Side-chain fit in a minibinder against TfaE

A binding site made of exposed strands and loops presents a mixed chemical problem, since backbone groups, aromatic rings and charges lie side by side, and a partner must compensate each for the water it displaces. The site examined here belonged to TfaE, a prophage tail fiber assembly protein homolog from Enterobacterales, and its partner was a 71-residue minibinder.

Target sequence: MSNYSTQIKNAELNERGLAINTGWITVYHVNPATREYLSASYEYVMQGVGLPADSYADEPQLPPVGQALRRSADGKAWEQVPDHRGQTVYSTETRLAQTVMQFGELSENMTFLAPATEFDQWDGTTWMTNLEAQQLAATKSLQQELAARRATANTRIAELNYAVDLAIATDEEQEQLTQWKIYLVTLNRIDLTAAPVVWPVAPSM

Starting binder sequence: MSELEKRKIYWIYKTKGGRFRINEPNPDLNLPVEEQMELVSKVTGDQLAVGPVEMTLKEAVALVEKLEAEQ

Predicted structure:
Amino acid sequence: MSNYSTQIKNAELNERGLAINTGWITVYHVNPATREYLSASYEYVMQGVGLPADSYADEPQLPPVGQALRRSADGKAWEQVPDHRGQTVYSTETRLAQTVMQFGELSENMTFLAPATEFDQWDGTTWMTNLEAQQLAATKSLQQELAARRATANTRIAELNYAVDLAIATDEEQEQLTQWKIYLVTLNRIDLTAAPVVWPVAPSM
Amino acid sequence: MSELEKRKIYWIYKTKGGRFRINEPNPDLNLPVEEQMELVSKVTGDQLAVGPVEMTLKEAVALVEKLEAEQ
Repeated sequence: MSNYSTQIKNAELNERGLAINTGWITVYHVNPATREYLSASYEYVMQGVGLPADSYADEPQLPPVGQALRRSADGKAWEQVPDHRGQTVYSTETRLAQTVMQFGELSENMTFLAPATEFDQWDGTTWMTNLEAQQLAATKSLQQELAARRATANTRIAELNYAVDLAIATDEEQEQLTQWKIYLVTLNRIDLTAAPVVWPVAPSM
Repeated sequence: MSELEKRKIYWIYKTKGGRFRINEPNPDLNLPVEEQMELVSKVTGDQLAVGPVEMTLKEAVALVEKLEAEQ
């Protein structure tokens, strides 16, 4: 009898996963790469035929918010696992931020806690700032700034001295030479260990 | 009444073997229906035949039976 039946005949599977009878069955598919539950489909299966690859007949229990649903590695059960995808995490070794792209337990060398400074070190449970390293880096930065300012001053003084040595220096060049010398002497007297450091204003050109 | 008479969004894929599958959205993916359809198609290799359309499962089954008869 050929008809467009309004009755739906359902298939059942035996212990080996093969259809006992021809009919319709709900099948639950997973992404084969991650085993994450992907979709349900309603499929017509012929007697003696098994389910498609990467699919199962047992209905999953939907996960709560914050969890993902996947098939166990042995294929026998549905499991719920943590789902932190889209959240920012930090390496406890490098302090570098990254976005979680895969569901599952977070790696032991990652934390949701953001470091406060580049001098923070992970103590196993939290970030601790190495204050001595922080102070040493600040002092090094000030030393570099001072060296740059001295180099500029020495260059200007040498250039102005050429005009003096050649006896062609203008009154303005003499005044500039005096001001750059005062600036250099002031720089040489700065105590970089005293906070805050106040930089003198360089002479105008 | 029955699940067969509830109206839901369905779409129908044609498999490589020439059979048809009736799919519904998975709300746990937190993706729009169109993105879910693309993801499922990419993973399974199935090609879209119908939808997405709001219908009953009974109507979807009848449509598959019609499509298979036309092959």

All structures and binding effects described here came from computation, not from measurement. Each variant was made from the baseline, meaning the best design up to that point, and compared with it. The starting binder was the first baseline.

The substitution V43Q replaced a valine in the binder's first helix that lay against target Asn31 and Leu38. In this variant, the predicted interaction with the target was greatly weakened. No reliable bound arrangement emerged, so the cause could only be inferred: a polar amide probably made a poor neighbour for the leucine's hydrocarbon surface.

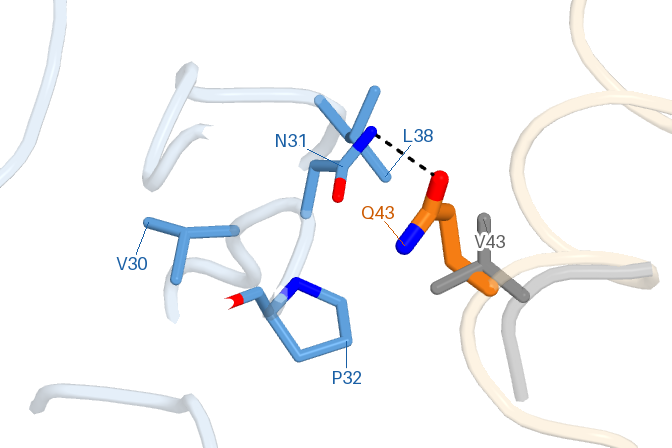
V43Q is shown with the old side chain in gray, the new one in orange, and target Val30, Asn31, Pro32 and Leu38 in blue. In every panel, a dashed line is a polar contact in that particular model; a bond that most other predictions lack is treated as absent in the text.

N26H altered a binder loop, where Asn26 rested on target Tyr37 and formed a hydrogen bond to the backbone of Leu38. Much weaker binding was computed, and the histidine's contacts were uncertain. Histidine can also form hydrogen bonds, but its ring probably could not reproduce the geometry of the small amide.

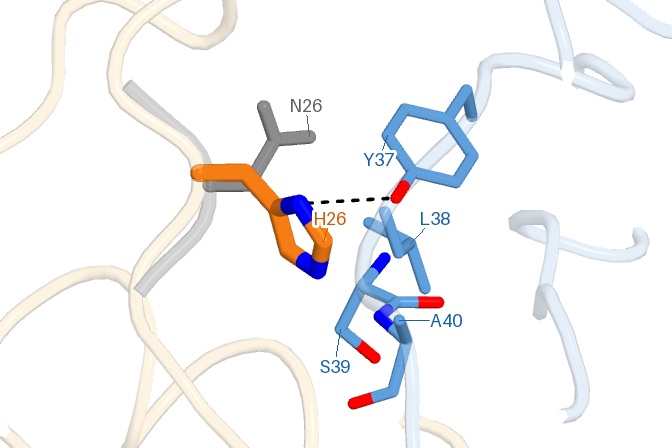
N26H is shown beside target Tyr37, Leu38, Ser39 and Ala40.

Ile22, in the binder's second strand, touched target Trp24 and Tyr42 and shared a backbone hydrogen bond with the latter. For I22E, modelling gave severely impaired binding and no dependable complex. A carboxylate set against those rings would likely lose water without gaining a countercharge.

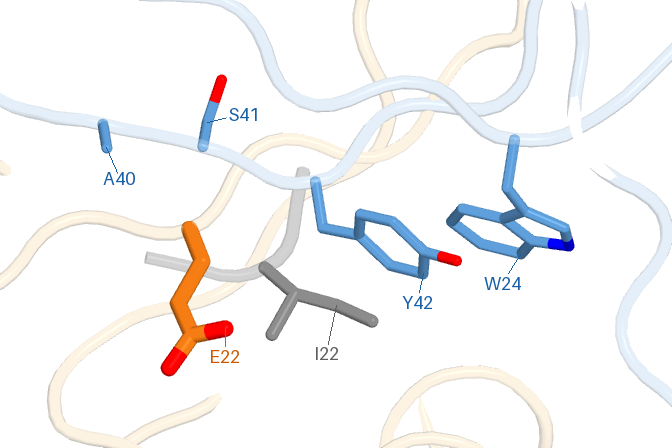
I22E is overlaid on the baseline pose, with target Trp24, Ala40, Ser41 and Tyr42.

V43Y and L57W were examined together, replacing the binder valine beside target Asn31 and Leu38 and a second-helix leucine that met target Tyr42. Predicted binding was sharply diminished, and the binder could not be placed with confidence. Either large aromatic group might have crowded the interface, but their effects were not separated.

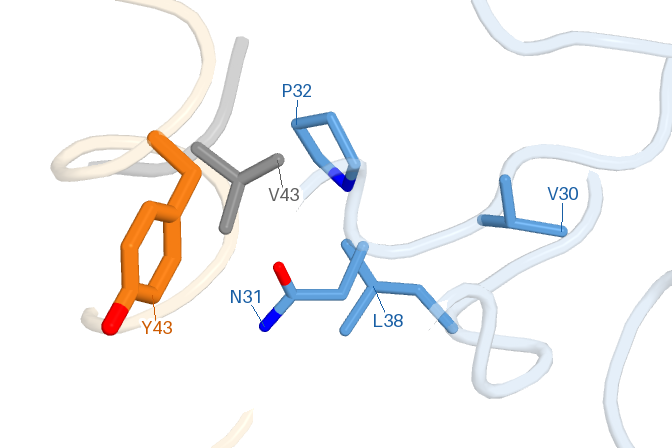
V43Y is overlaid on the baseline pose, with target Val30, Asn31, Pro32 and Leu38.

V61L changed a valine of the binder's second helix that nestled among target Ile8, Trp24 and Tyr42. This form was predicted to grip the target far less tightly, with no well-defined pose. Both residues are hydrophobic, which suggested a problem of shape, as leucine branches one carbon farther from the backbone than valine does.

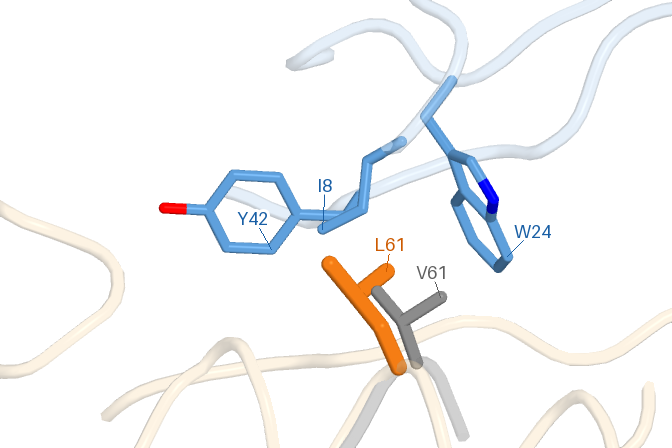
V61L is shown among target Ile8, Trp24 and Tyr42.

R21G removed a second-strand side chain that lay along target Ser41 and Glu43 and formed a salt bridge with the glutamate. The modelled interaction was greatly weakened, leaving the complex unresolved. Glycine offers neither charge nor side-chain packing, and its flexibility may also have loosened the strand.

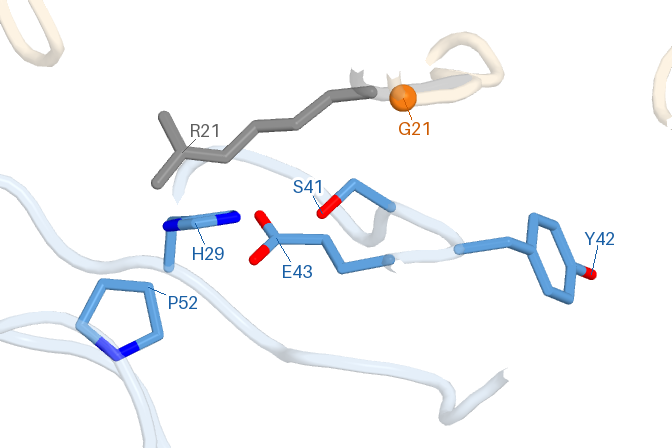
R21G is shown with target His29, Ser41, Tyr42, Glu43 and Pro52.

K58W and V64L were paired in the binder's second helix, where Lys58 only grazed target Thr6 and Ile8, and Val64 leaned on target Trp24. The computation returned much weaker binding and no trustworthy placement. Added bulk at either position could have disturbed the seating of the helix.

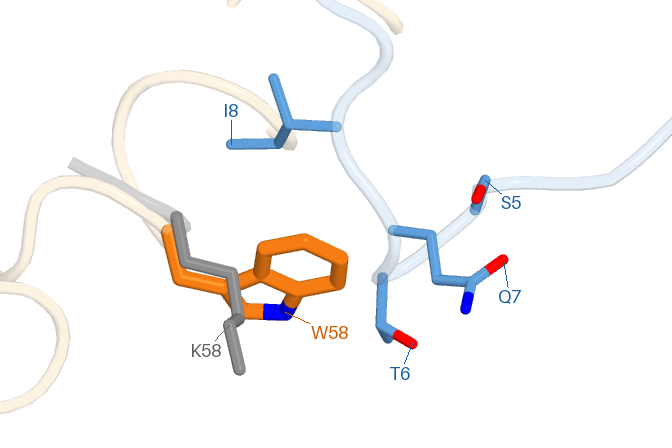
K58W is overlaid on the baseline pose, with target Ser5, Thr6, Gln7 and Ile8.

Another variant combined R21G with N26P, replacing both the arginine that paired with target Glu43 and the asparagine bonded to the backbone of target Leu38. Modelled binding was badly impaired, and the contacts could not be assigned. R21G had been very costly alone, so proline's share remained unknown, although it lacks asparagine's hydrogen-bond donors.

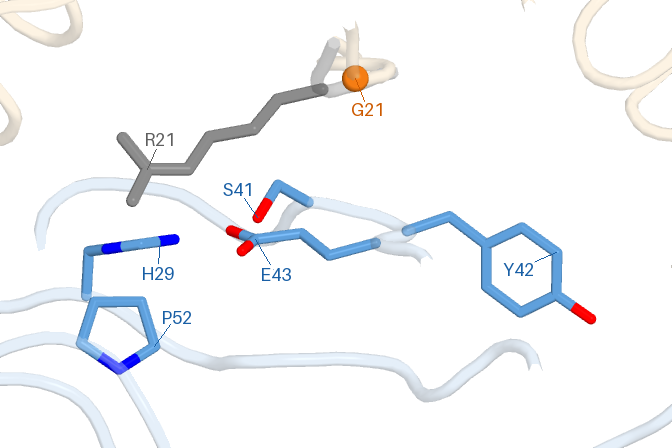
R21G from the paired variant is overlaid on the baseline pose, with target His29, Ser41, Tyr42, Glu43 and Pro52.

V40M and L57S were considered next. Binder Val40, in the first helix, touched target Leu38, while Leu57 covered part of target Tyr42. The pair greatly diminished predicted binding and yielded no credible complex. Serine may have left the tyrosine exposed, or the longer methionine may have fitted poorly.

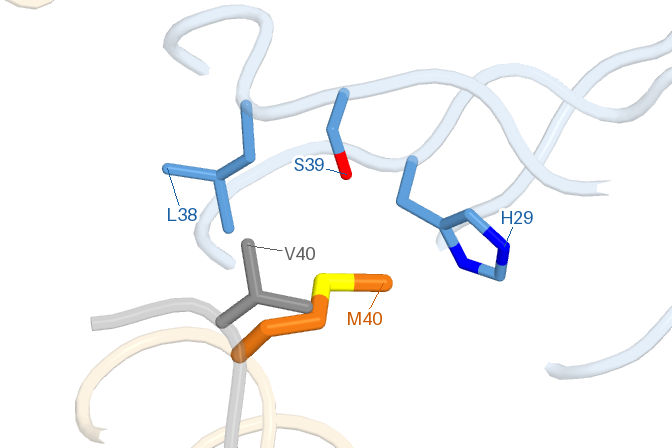
V40M is shown near target His29, Leu38 and Ser39.

I22L exchanged the binder isoleucine against target Trp24 and Tyr42 for its isomer, and was accompanied by K66Q at a second-helix position with no lasting target contact. This form was expected to hold the target far less tightly, and its pose was uncertain. Location made I22L the likelier cause, particularly as strands favor beta-branched residues such as isoleucine, but neither substitution was tested alone.

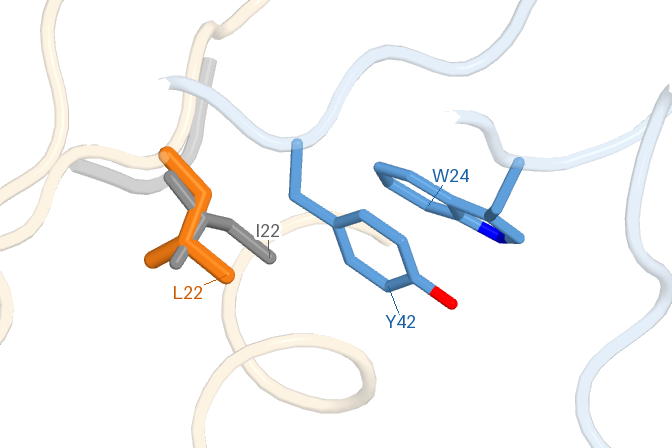
I22L is shown against target Trp24 and Tyr42.

S41Y replaced the binder's own Ser41, a first-helix residue that made no persistent contact with the target. In this variant, the predicted interaction was greatly weakened and no bound geometry was established. The contacts did not explain the loss, though a large ring might have disturbed the binder's fold.

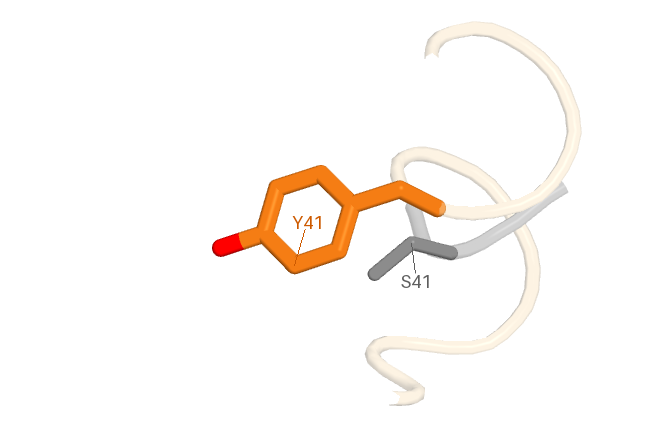
S41Y is shown with no target residue near enough to be drawn.

V61I returned to the binder valine among target Ile8, Trp24 and Tyr42. Tighter binding was computed, and the variant became the baseline. Ile61 lay against Ile8 and Trp24 but no longer against Tyr42, so the gain did not reflect additional partners. Unlike leucine, isoleucine adds a carbon while keeping valine's branch next to the backbone, which plausibly allowed a snugger fit.

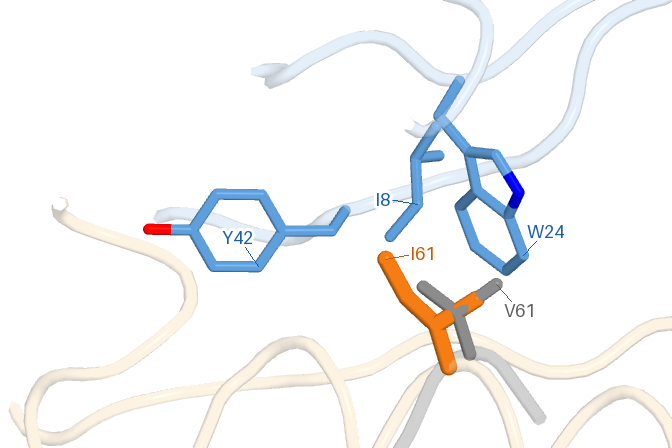
V61I is shown among target Ile8, Trp24 and Tyr42.

D28S and V43I were then made together. In the new baseline, the binder's loop residue Asp28 touched target Pro63, and Val43 met target Asn31, Pro32 and Leu38. Modelling gave greatly improved binding, and both substitutions were carried forward with V61I. Ser28 remained on Pro63, and Ile43 retained Asn31 and Leu38 but not Pro32. Elsewhere, binder Pro27 now reached target Leu62, and binder Val40 reached target Ser39. A smaller, uncharged residue may have let the loop settle onto a nonpolar patch, while isoleucine preserved the branched hydrocarbon character that glutamine and tyrosine lacked. The credit could not be divided between them.

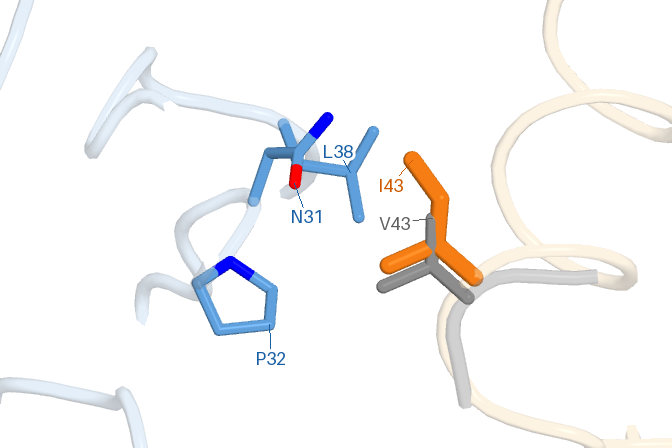
V43I is shown beside target Asn31, Pro32 and Leu38.

N26M and L57M were examined on this baseline, in which binder Asn26 rested on target Tyr37 and was hydrogen-bonded to the backbone of Tyr37 and Leu38, while binder Leu57 met target Tyr42. Predicted binding fell steeply, no reliable pose was found, and the pair was dropped. Methionine's side chain cannot replace the amide's hydrogen bonds, an explanation consistent with N26H, although L57M may also have contributed.

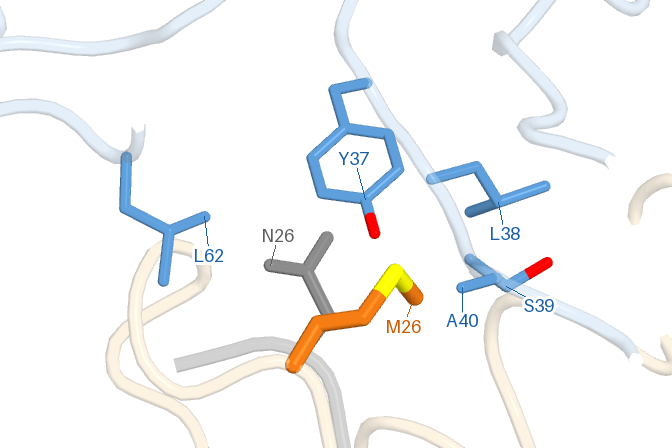
N26M is overlaid on the baseline pose, with target Tyr37, Leu38, Ser39, Ala40 and Leu62.

L4E introduced a charge in the loop near the binder's amino terminus, where Leu4 touched target Ile8. This form was predicted to grip the target about as tightly, and the baseline was left unchanged. Glu4 still touched Ile8, binder Leu57 now did so too, and binder Lys58 gained a hydrogen bond to the backbone of target Thr6. The glutamate's methylene groups may have maintained the contact while its charge stayed in water.

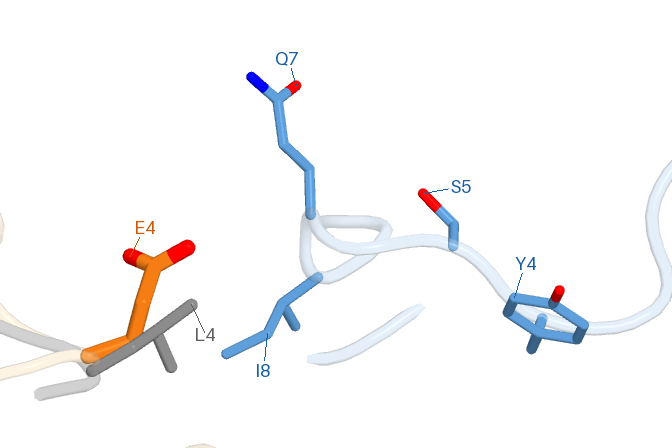
L4E is shown with target Tyr4, Ser5, Gln7 and Ile8.

The best design overall therefore carried D28S, V43I and V61I. It ranked far above the starting binder in predicted binding, and its interface was modelled with confidence.

Final binder sequence: MSELEKRKIYWIYKTKGGRFRINEPNPSLNLPVEEQMELVSKITGDQLAVGPVEMTLKEAIALVEKLEAEQ

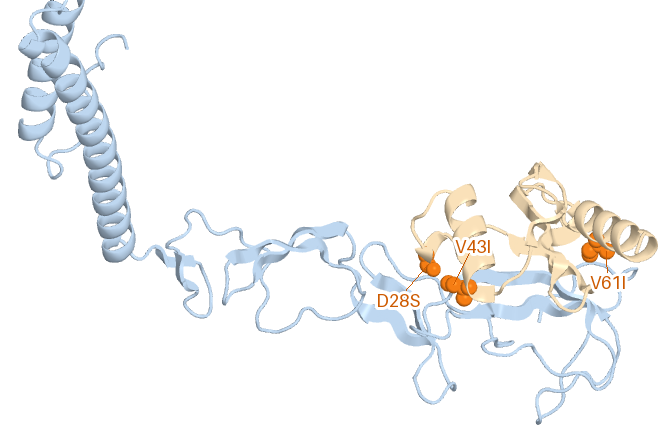
The whole final complex is shown with the target in pale blue, the binder in pale orange, and the side chains changed by D28S, V43I and V61I as orange spheres.

Taken together, the predictions favored a binder that paired a strand with the target and surrounded it with closely fitted nonpolar groups. In that strand, Ile22 bonded to the backbone of target Tyr42 and covered Trp24 and Tyr42, while Arg21 supplied a positive charge for target Glu43. Binder Arg19 and Glu24 added hydrogen bonds to target Tyr44 and Tyr42, respectively, but were never varied. In the following loop, the preferred residue at position 26 was asparagine, bonded to the backbone of target Tyr37 and Leu38, and the best design had a small, neutral serine at position 28.

On the binder's helices, the predictions favored beta-branched hydrocarbon: isoleucine at 61 against target Ile8 and Trp24 and, in company with Ser28, isoleucine at 43 against target Asn31 and Leu38. Binder Leu39, Val40, Leu57 and Val64 completed the nonpolar surface, though their individual requirements were not isolated, and position 4 tolerated a charge. The changes to avoid in the binder, by the same predictions, were a carboxylate at 22, a polar amide at 43, loss of Arg21 or Asn26, and a bulky ring at 41. Hydrophobicity alone was not enough, since even leucine was disfavored at 61 and possibly at 22.